# Substitutions in a minibinder against ferredoxin

The target is ferredoxin from the Bacteroidota/Chlorobiota group.

Target sequence: MIPTPRSMADTREREISGQTVRIDRTLCIGSGNCTNIAPEIYVIREDNIVDFQDETPDIEQGRLEEAAALCPVDALIVEDEEGERIVP

Starting binder sequence: PPPSEGEELSARERMRRDALFEKRMVRSILNLSPAEARVALREILLEMKEAGADLVANADRVISMLENSPHVEMTDDIRESLRYLREAARELQ

In silico complex, binder last:
Amino acid sequence: MIPTPRSMADTREREISGQTVRIDRTLCIGSGNCTNIAPEIYVIREDNIVDFQDETPDIEQGRLEEAAALCPVDALIVEDEEGERIVP
Amino acid sequence: PPPSEGEELSARERMRRDALFEKRMVRSILNLSPAEARVALREILLEMKEAGADLVANADRVISMLENSPHVEMTDDIRESLRYLREAARELQ
Repeated sequence: MIPTPRSMADTREREISGQTVRIDRTLCIGSGNCTNIAPEIYVIREDNIVDFQDETPDIEQGRLEEAAALCPVDALIVEDEEGERIVP
Repeated sequence: PPPSEGEELSARERMRRDALFEKRMVRSILNLSPAEARVALREILLEMKEAGADLVANADRVISMLENSPHVEMTDDIRESLRYLREAARELQ
């Protein structure tokens, strides 16, 4: 089967604990730090790129923010309820 | 008063410390020439040693991460920087 070209931004987005979390999958290098801190939220797929788990529970906001902050390439963005960027 | 650095660190705090060093190493390798990366990586490794981090384990994690990433083109420059990182971590450990 022929794969469909992806857009310039391969981004996944989800609201978790009142915050908006975005994954820029074009940046991810598969560090696994996010899955180590928040395994309920993140999974590294077979292509070695992070994605959201199928279902993502509301977890403590500090842990959600920490998981994103430890990404070595800043592939994870967290915005607060007002849309202000918290991470990075 | 807040706890001073270098006191007993929990496993989570050690993971966070290591992840922050890892972040700096990755950025150095991806954004700097090999000559510039060498200087930055040595400084990072010396700071890690002073903090009590396992230099070889952290260097190996960075090397594996970059070598296995579909988003990192393994250029001669990056290979040179990774070779330096591996050797320097073993030397300084």

Every structure and every effect on binding described here is computed rather than measured.

## Step 1: Ser69Val

Q: Binder Ser69 sits in a loop and rests against target Ile29. What does Ser69Val do?

A: It is predicted to destabilize the complex, so the starting design remains the baseline. The variant cannot be placed reliably on the target, which leaves its contacts unknown. Valine might seem a natural partner for isoleucine, but its branched side chain may not suit the shape of this loop.

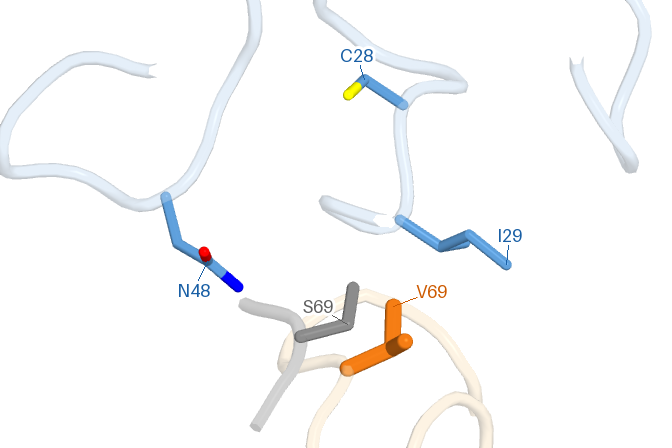
Ser69Val is shown near target Cys28, Ile29 and Asn48, with the old side chain in gray, the new one in orange and the target's residues in blue. In every panel, a dashed line is a polar contact in that particular model; the description keeps to bonds found in a majority of the models.

## Step 2: Met65Leu

Q: Met65, in the binder's third helix, lies against target Ile29 and Ser31. How does Met65Leu fare?

A: The substitution is predicted to stabilize the complex greatly, and it joins the baseline. Leu65 touches the same target residues, while binder Glu22 gains a hydrogen bond to target Asn33. Leucine suits a helix and is less flexible than methionine, so it may fill this space with a smaller loss of freedom. The added hydrogen bond could also contribute.

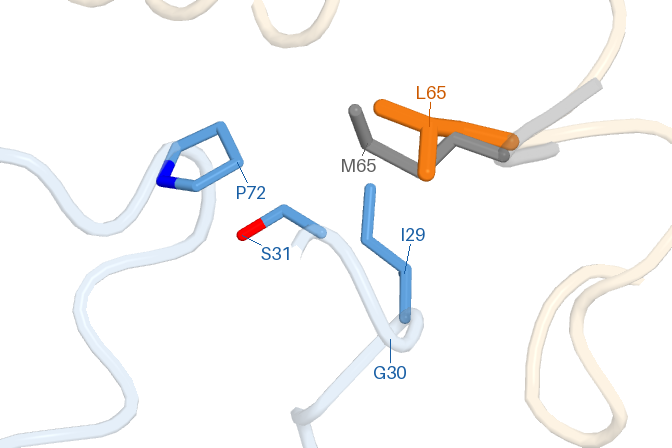
Met65Leu is shown with target Ile29, Gly30, Ser31 and Pro72.

## Step 3: Leu30Trp

Q: Leu30, in the binder's first helix, only grazes target Val73. What follows from Leu30Trp?

A: Strong destabilization is predicted, and Leu30 stays. Trp30 reaches target Ile29, but a new contact need not be a favorable one. The bulky ring may crowd a patch already occupied by binder Leu65 and Ser69.

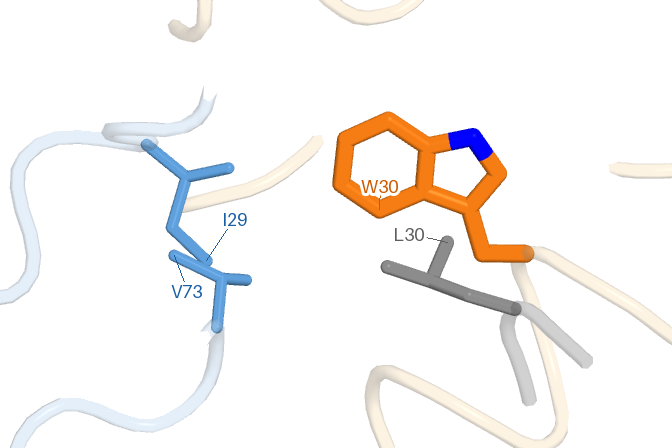
Leu30Trp appears beside target Ile29 and Val73.

## Step 4: Lys23Glu

Q: From the binder's first helix, Lys23 forms a salt bridge with target Asp74, lies along Pro72 and donates a hydrogen bond to the backbone of Ala69. What is the effect of Lys23Glu?

A: It is predicted to destabilize the complex severely, so the baseline keeps lysine. No dependable bound arrangement emerges. The likely cause is charge reversal: glutamate would repel target Asp74 and cannot donate a hydrogen bond to a backbone carbonyl.

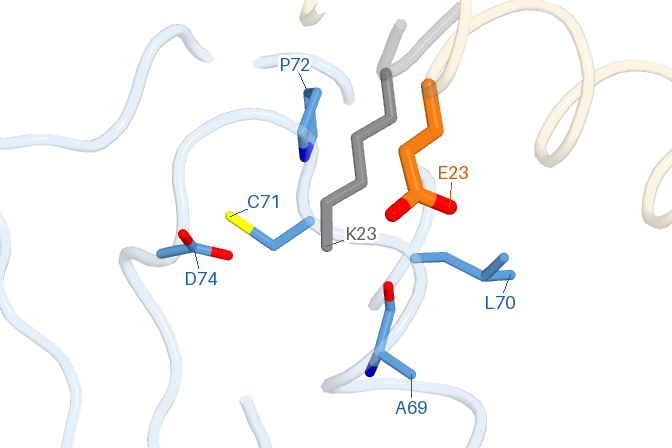
Lys23Glu is drawn with target Ala69, Leu70, Cys71, Pro72 and Asp74.

## Step 5: Lys23Asp

Q: Lys23Asp puts a shorter acidic side chain in place of the same binder lysine, the partner of target Ala69, Pro72 and Asp74. How does it compare with the baseline?

A: The prediction is again a large destabilization, and Lys23 is retained. This variant also lacks a trustworthy position on the target. Together, the acidic variants suggest that the site needs a positive charge, probably with enough reach to span target Pro72.

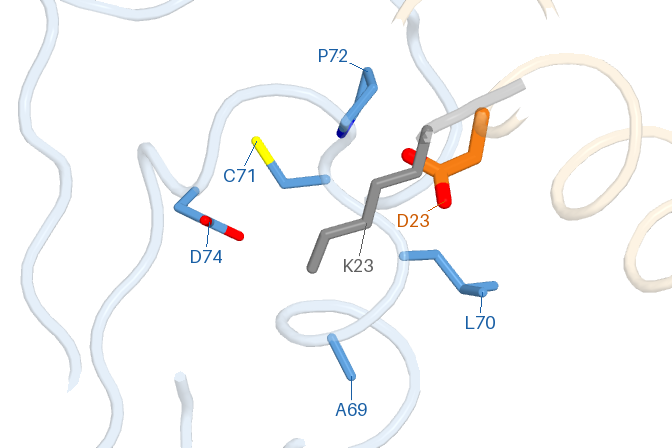
Lys23Asp is drawn with target Ala69, Leu70, Cys71, Pro72 and Asp74.

## Step 6: Arg61Thr

Q: Arg61, in the binder's third helix, hydrogen-bonds to target Asn33 and the backbone of target Ser31. What happens with Arg61Thr?

A: The complex is predicted to become much less stable, and arginine stays. Thr61 makes no lasting contact with the target, and the bond between binder Glu22 and target Asn33 disappears too. Binder Lys23 now touches target Cys71 and binder Leu65 touches target Gly30, apparently without compensating. Threonine is probably too short to sustain the polar network around Asn33.

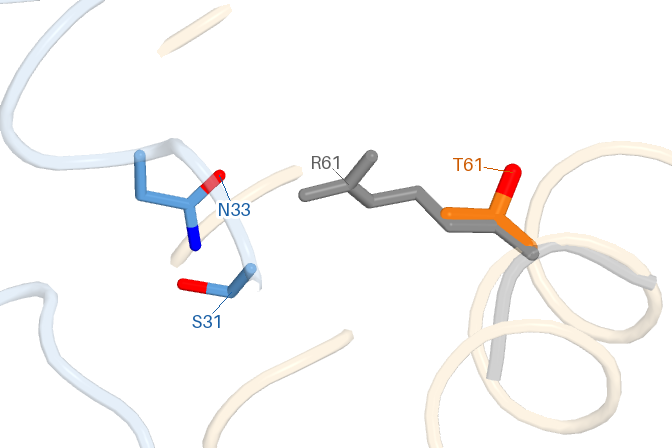
Arg61Thr is shown next to target Ser31 and Asn33.

## Step 7: Ala19Ile

Q: Ala19, in the binder's first helix, sets its methyl group against target Leu70. What does Ala19Ile bring?

A: It is predicted to destabilize the complex strongly and is not kept. Ile19 touches target Asn33 as well as Leu70. The helix probably runs so close to the target here that a larger, branched side chain acts as a wedge. Isoleucine also favors a helix less than alanine does.

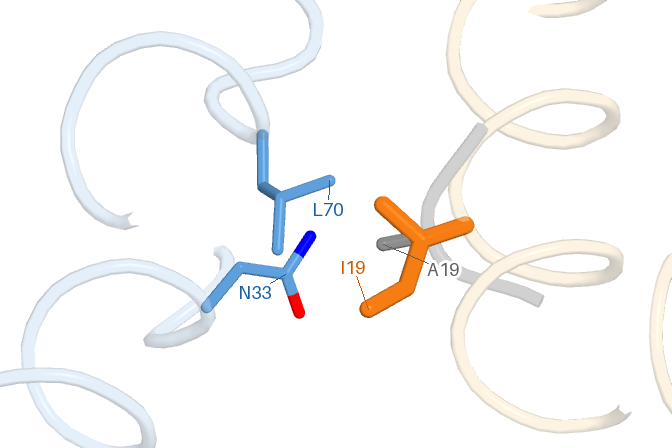
Ala19Ile appears with target Asn33 and Leu70.

## Step 8: Leu65Ile

Q: Binder Leu65 contacts target Ile29 and Ser31 from the third helix. How does the swap to its isomer, Leu65Ile, turn out?

A: A large loss of stability is predicted, so leucine remains. Ile65 has the same target partners, and the contacts alone do not explain the difference. Unlike leucine and methionine, isoleucine branches right beside the backbone, which may strain the helix or put bulk in an awkward place.

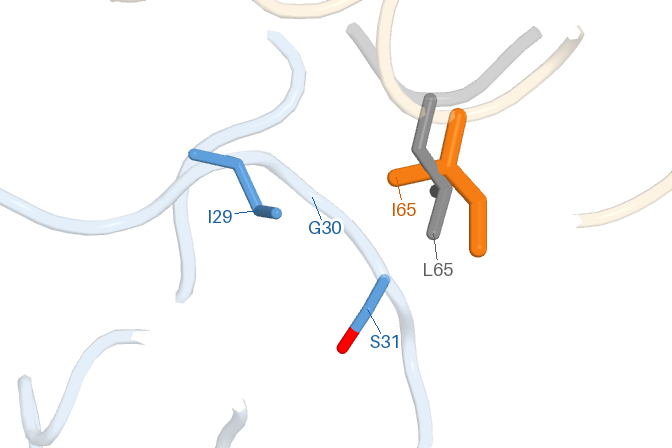
Leu65Ile is shown with target Ile29, Gly30 and Ser31.

## Step 9: Arg14Leu

Q: Arg14, in the binder's first helix, has no persistent contact with the target. What does Arg14Leu do?

A: Predicted stability is essentially unchanged, and the baseline keeps Arg14. Leu14 does not engage the target either, which is probably why trading a charged side chain for a hydrophobic one matters so little.

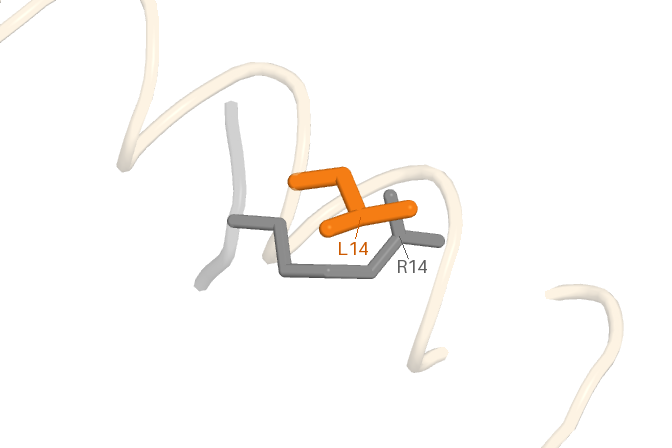
Arg14Leu is shown with no target residue near enough to be drawn.

## Step 10: Arg27Lys

Q: Arg27, in the binder's first helix, forms a salt bridge with target Asp74. What is the result of Arg27Lys?

A: Lysine is predicted to stabilize the complex and is carried forward alongside Leu65. The salt bridge to target Asp74 persists, so the contacts offer no clear cause. Perhaps the compact amino group fits more easily than arginine's broad tip beside binder Lys23, which shares that aspartate.

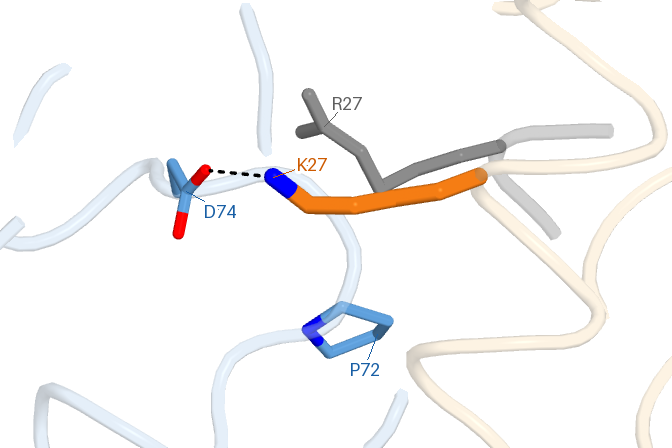
Arg27Lys is drawn beside target Pro72 and Asp74.

## Step 11: Leu66Tyr

Q: Leu66, in the binder's third helix, just brushes target Ile29. How does the complex respond to Leu66Tyr?

A: It is predicted to be greatly destabilized, and Leu66 stays. Tyr66 finds no steady partner on the target. Binder Pro70 comes to rest on target Ile49, but binder His71 loses its hydrogen bonds to the backbone of target Thr26 and Cys28. The larger ring may shift the neighboring binder loop out of its hydrogen-bonding position.

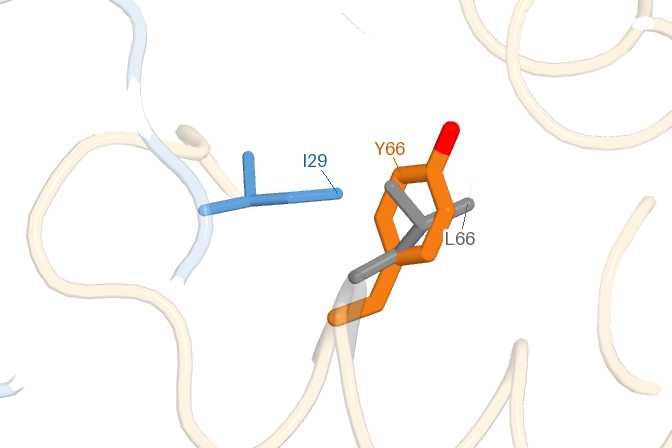
Leu66Tyr appears near target Ile29.

## Step 12: Leu20Ile

Q: Leu20, in the binder's first helix, leans on target Leu70. What comes of Leu20Ile?

A: The substitution is predicted to be about neutral, and Leu20 is retained. Ile20 preserves the contact with target Leu70. This hydrophobic contact seems less sensitive to side-chain shape than the one at binder position 65, where the same exchange is costly.

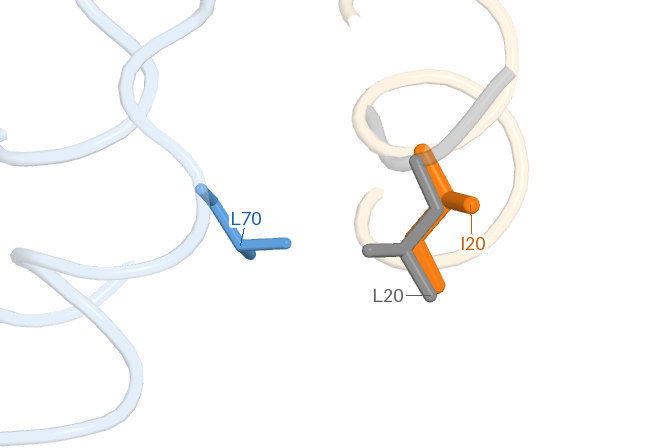
Leu20Ile is shown with target Leu70.

## Step 13: Glu73His

Q: Glu73 lies in a binder loop and makes no sustained contact with the target. What is the effect of Glu73His?

A: The complex is predicted to be about as stable as before, so the baseline is unchanged. His73 likewise forms no lasting interaction with the target, suggesting that the negative charge here contributes little to the interface.

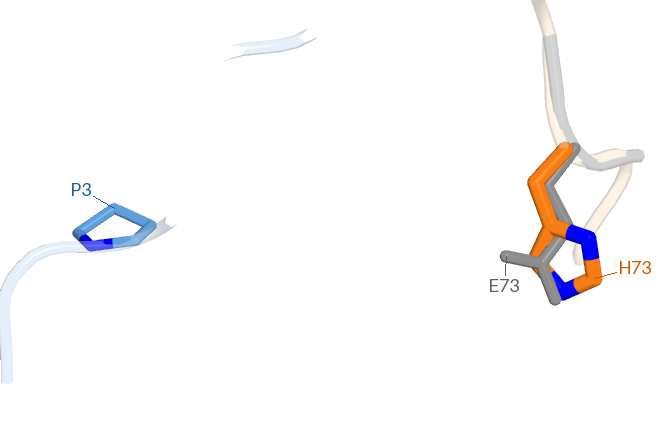
Glu73His is drawn with target Pro3.

## Step 14: Met15Phe

Q: Met15, in the binder's first helix, touches target Ile37. How does Met15Phe fare?

A: It is predicted to stabilize the complex, and Phe15 joins Leu65 and Lys27 in the baseline. The ring keeps the contact with target Ile37 and extends to Asn33, Asn36 and Leu70. A broad, rigid aromatic group probably covers this helical surface of the target more fully than a thin methionine chain can.

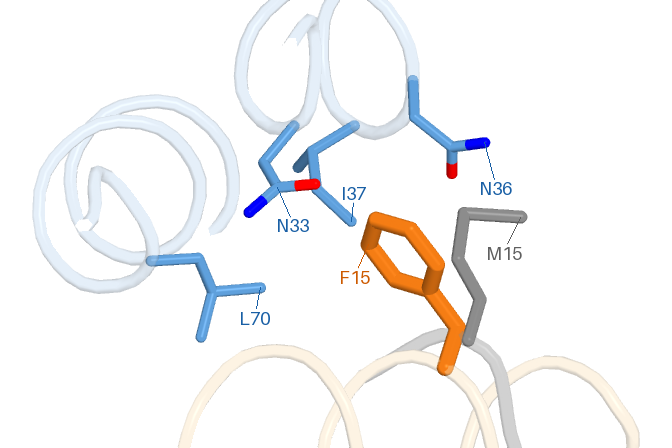
Met15Phe is shown among target Asn33, Asn36, Ile37 and Leu70.

## Step 15: Glu22Asp

Q: Glu22, in the binder's first helix, hydrogen-bonds to target Asn33. Glu22Asp keeps the charge on a chain one carbon shorter. What happens?

A: Destabilization is predicted, and glutamate stays. Asp22 no longer holds on to the target, and binder Arg61 also loses its hydrogen bonds to target Asn33 and the Ser31 backbone. This mirrors step 6: shortening either binder residue disconnects the other, so Glu22 and Arg61 probably help position each other.

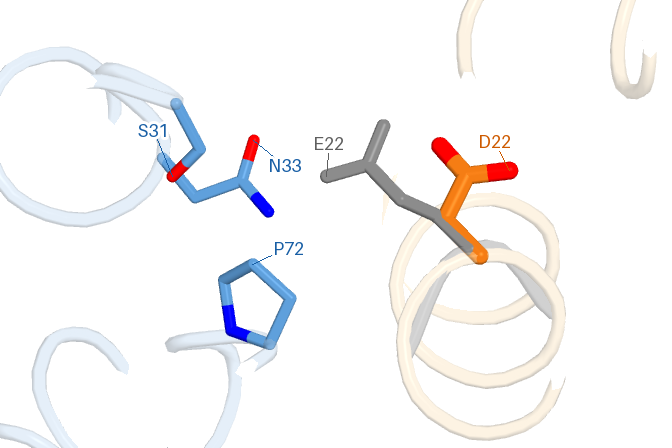
Glu22Asp appears with target Ser31, Asn33 and Pro72.

## Step 16: Phe15Asn

Q: Binder Phe15 covers target Asn33, Asn36, Ile37 and Leu70, a partly polar and partly hydrophobic patch. What does Phe15Asn do?

A: Asparagine is predicted to destabilize the complex and is not adopted. Asn15 has no consistent target contact, and the salt bridge from binder Arg12 to target Glu66 is lost. Although an amide could in principle pair with the target's asparagines, this one appears too short to do so.

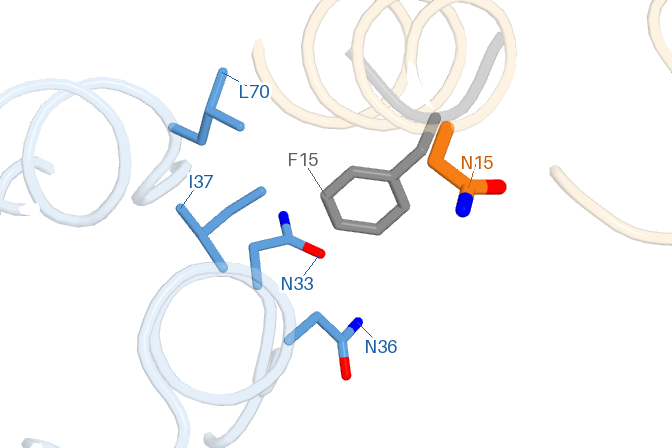
Phe15Asn is drawn with target Asn33, Asn36, Ile37 and Leu70.

## Step 17: Phe15Gln

Q: Phe15Gln offers a longer amide in place of the binder ring that meets target Asn33, Asn36, Ile37 and Leu70. How does it compare with the baseline?

A: The predicted destabilization is large, and Phe15 remains. Gln15 makes only glancing contact with target Asn36. Loss of the ring's packing is the likely cause, though the contacts do not explain why glutamine costs more than asparagine.

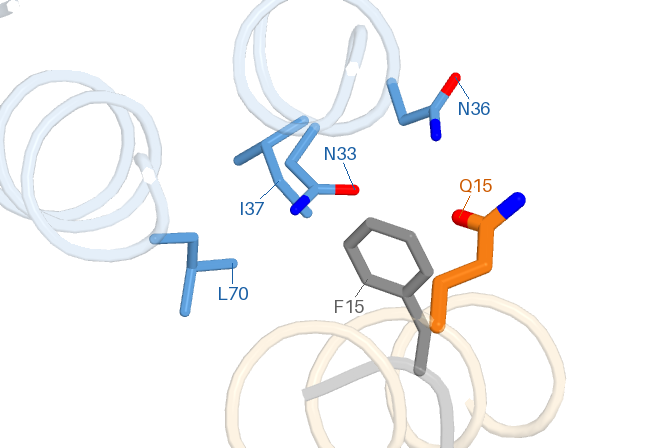
Phe15Gln is shown beside target Asn33, Asn36, Ile37 and Leu70.

## Step 18: Phe15Leu

Q: Phe15Leu presents an aliphatic side chain where the binder's ring lies on target Asn33, Asn36, Ile37 and Leu70. What is the result?

A: Leucine is predicted to destabilize the complex, so the baseline keeps phenylalanine. Leu15 does not settle against the target. Since methionine also ranks below phenylalanine, hydrophobicity alone seems insufficient, and the ring's size and flat shape probably matter.

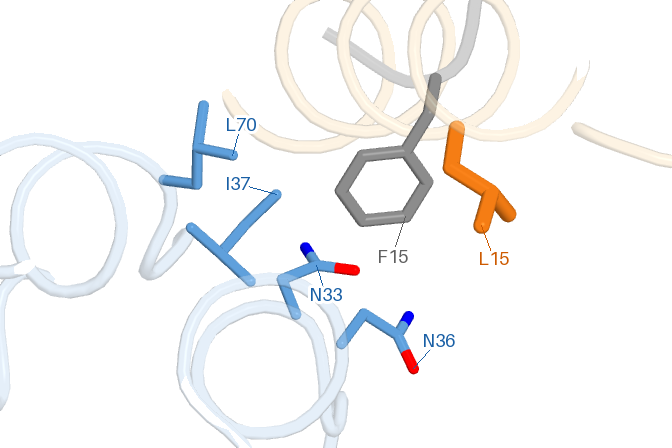
Phe15Leu appears with target Asn33, Asn36, Ile37 and Leu70.

## Step 19: Val26Met

Q: Val26, in the binder's first helix, sits against target Pro72. What follows from Val26Met?

A: The substitution is predicted to destabilize the complex sharply, and valine stays. Met26 still touches target Pro72 and also reaches Ile29. As with Ala19Ile and Leu30Trp, the extra bulk may be intruding into space that is already well filled.

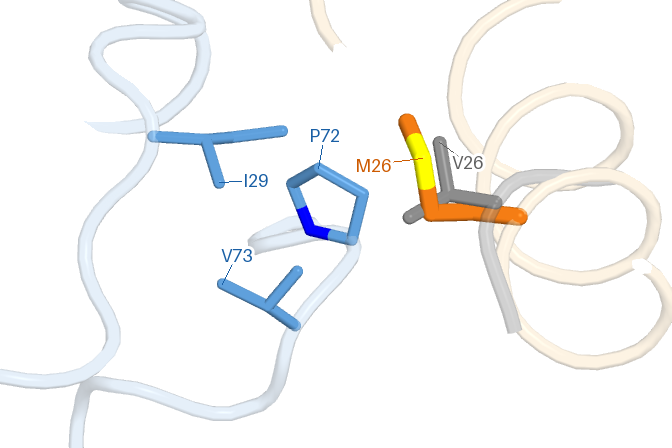
Val26Met is drawn with target Ile29, Pro72 and Val73.

## The final design and what this target wants

The best design overall carries Met15Phe/Arg27Lys/Met65Leu and is predicted to form a far more stable complex than the starting design, with a confidently modelled interface.

Final binder sequence: PPPSEGEELSARERFRRDALFEKRMVKSILNLSPAEARVALREILLEMKEAGADLVANADRVISLLENSPHVEMTDDIRESLRYLREAARELQ

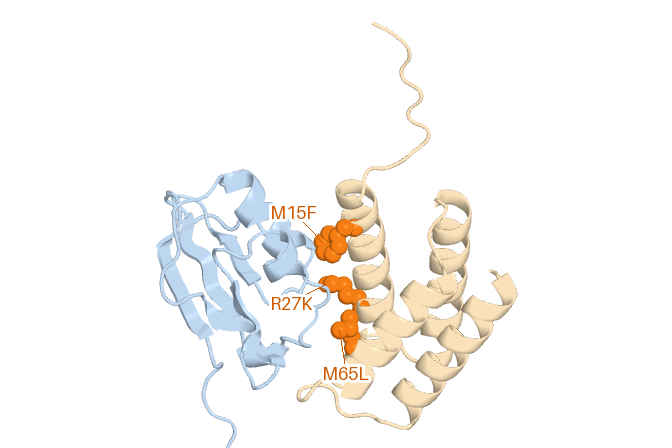
The whole final complex is shown with the target in pale blue, the binder in pale orange and the side chains of Met15Phe/Arg27Lys/Met65Leu as orange spheres.

The predictions favor closely fitted hydrophobic side chains along the binder's first helix. Position 15 does best with an aromatic ring over target Asn33, Asn36, Ile37 and Leu70. Target Leu70 is also served by a small alanine at binder position 19 and by either leucine or isoleucine at 20, while a compact valine at 26 suits target Pro72. In the third helix, position 65 favors leucine over methionine or isoleucine against target Ile29 and Ser31.

The favored polar contacts depend on both charge and reach. Target Asp74 pairs with lysines at binder positions 23 and 27, and target Glu66 with binder Arg12 and Arg16, although neither arginine is varied here. The long side chains of binder Glu22 and Arg61 hold target Asn33. In the binder loop, Ser69 meets target Ile29, and His71 bonds to the backbone of target Thr26 and Cys28.

The predictions argue against acidic residues at binder position 23, shorter side chains at 22 or 61, amides or leucine at 15, branching next to the backbone at 65 or 69, and added bulk at 19, 26, 30 or 66. Positions 14 and 73 tolerate the substitutions tried. Across the interface, fit appears to matter more than simply touching more of the target.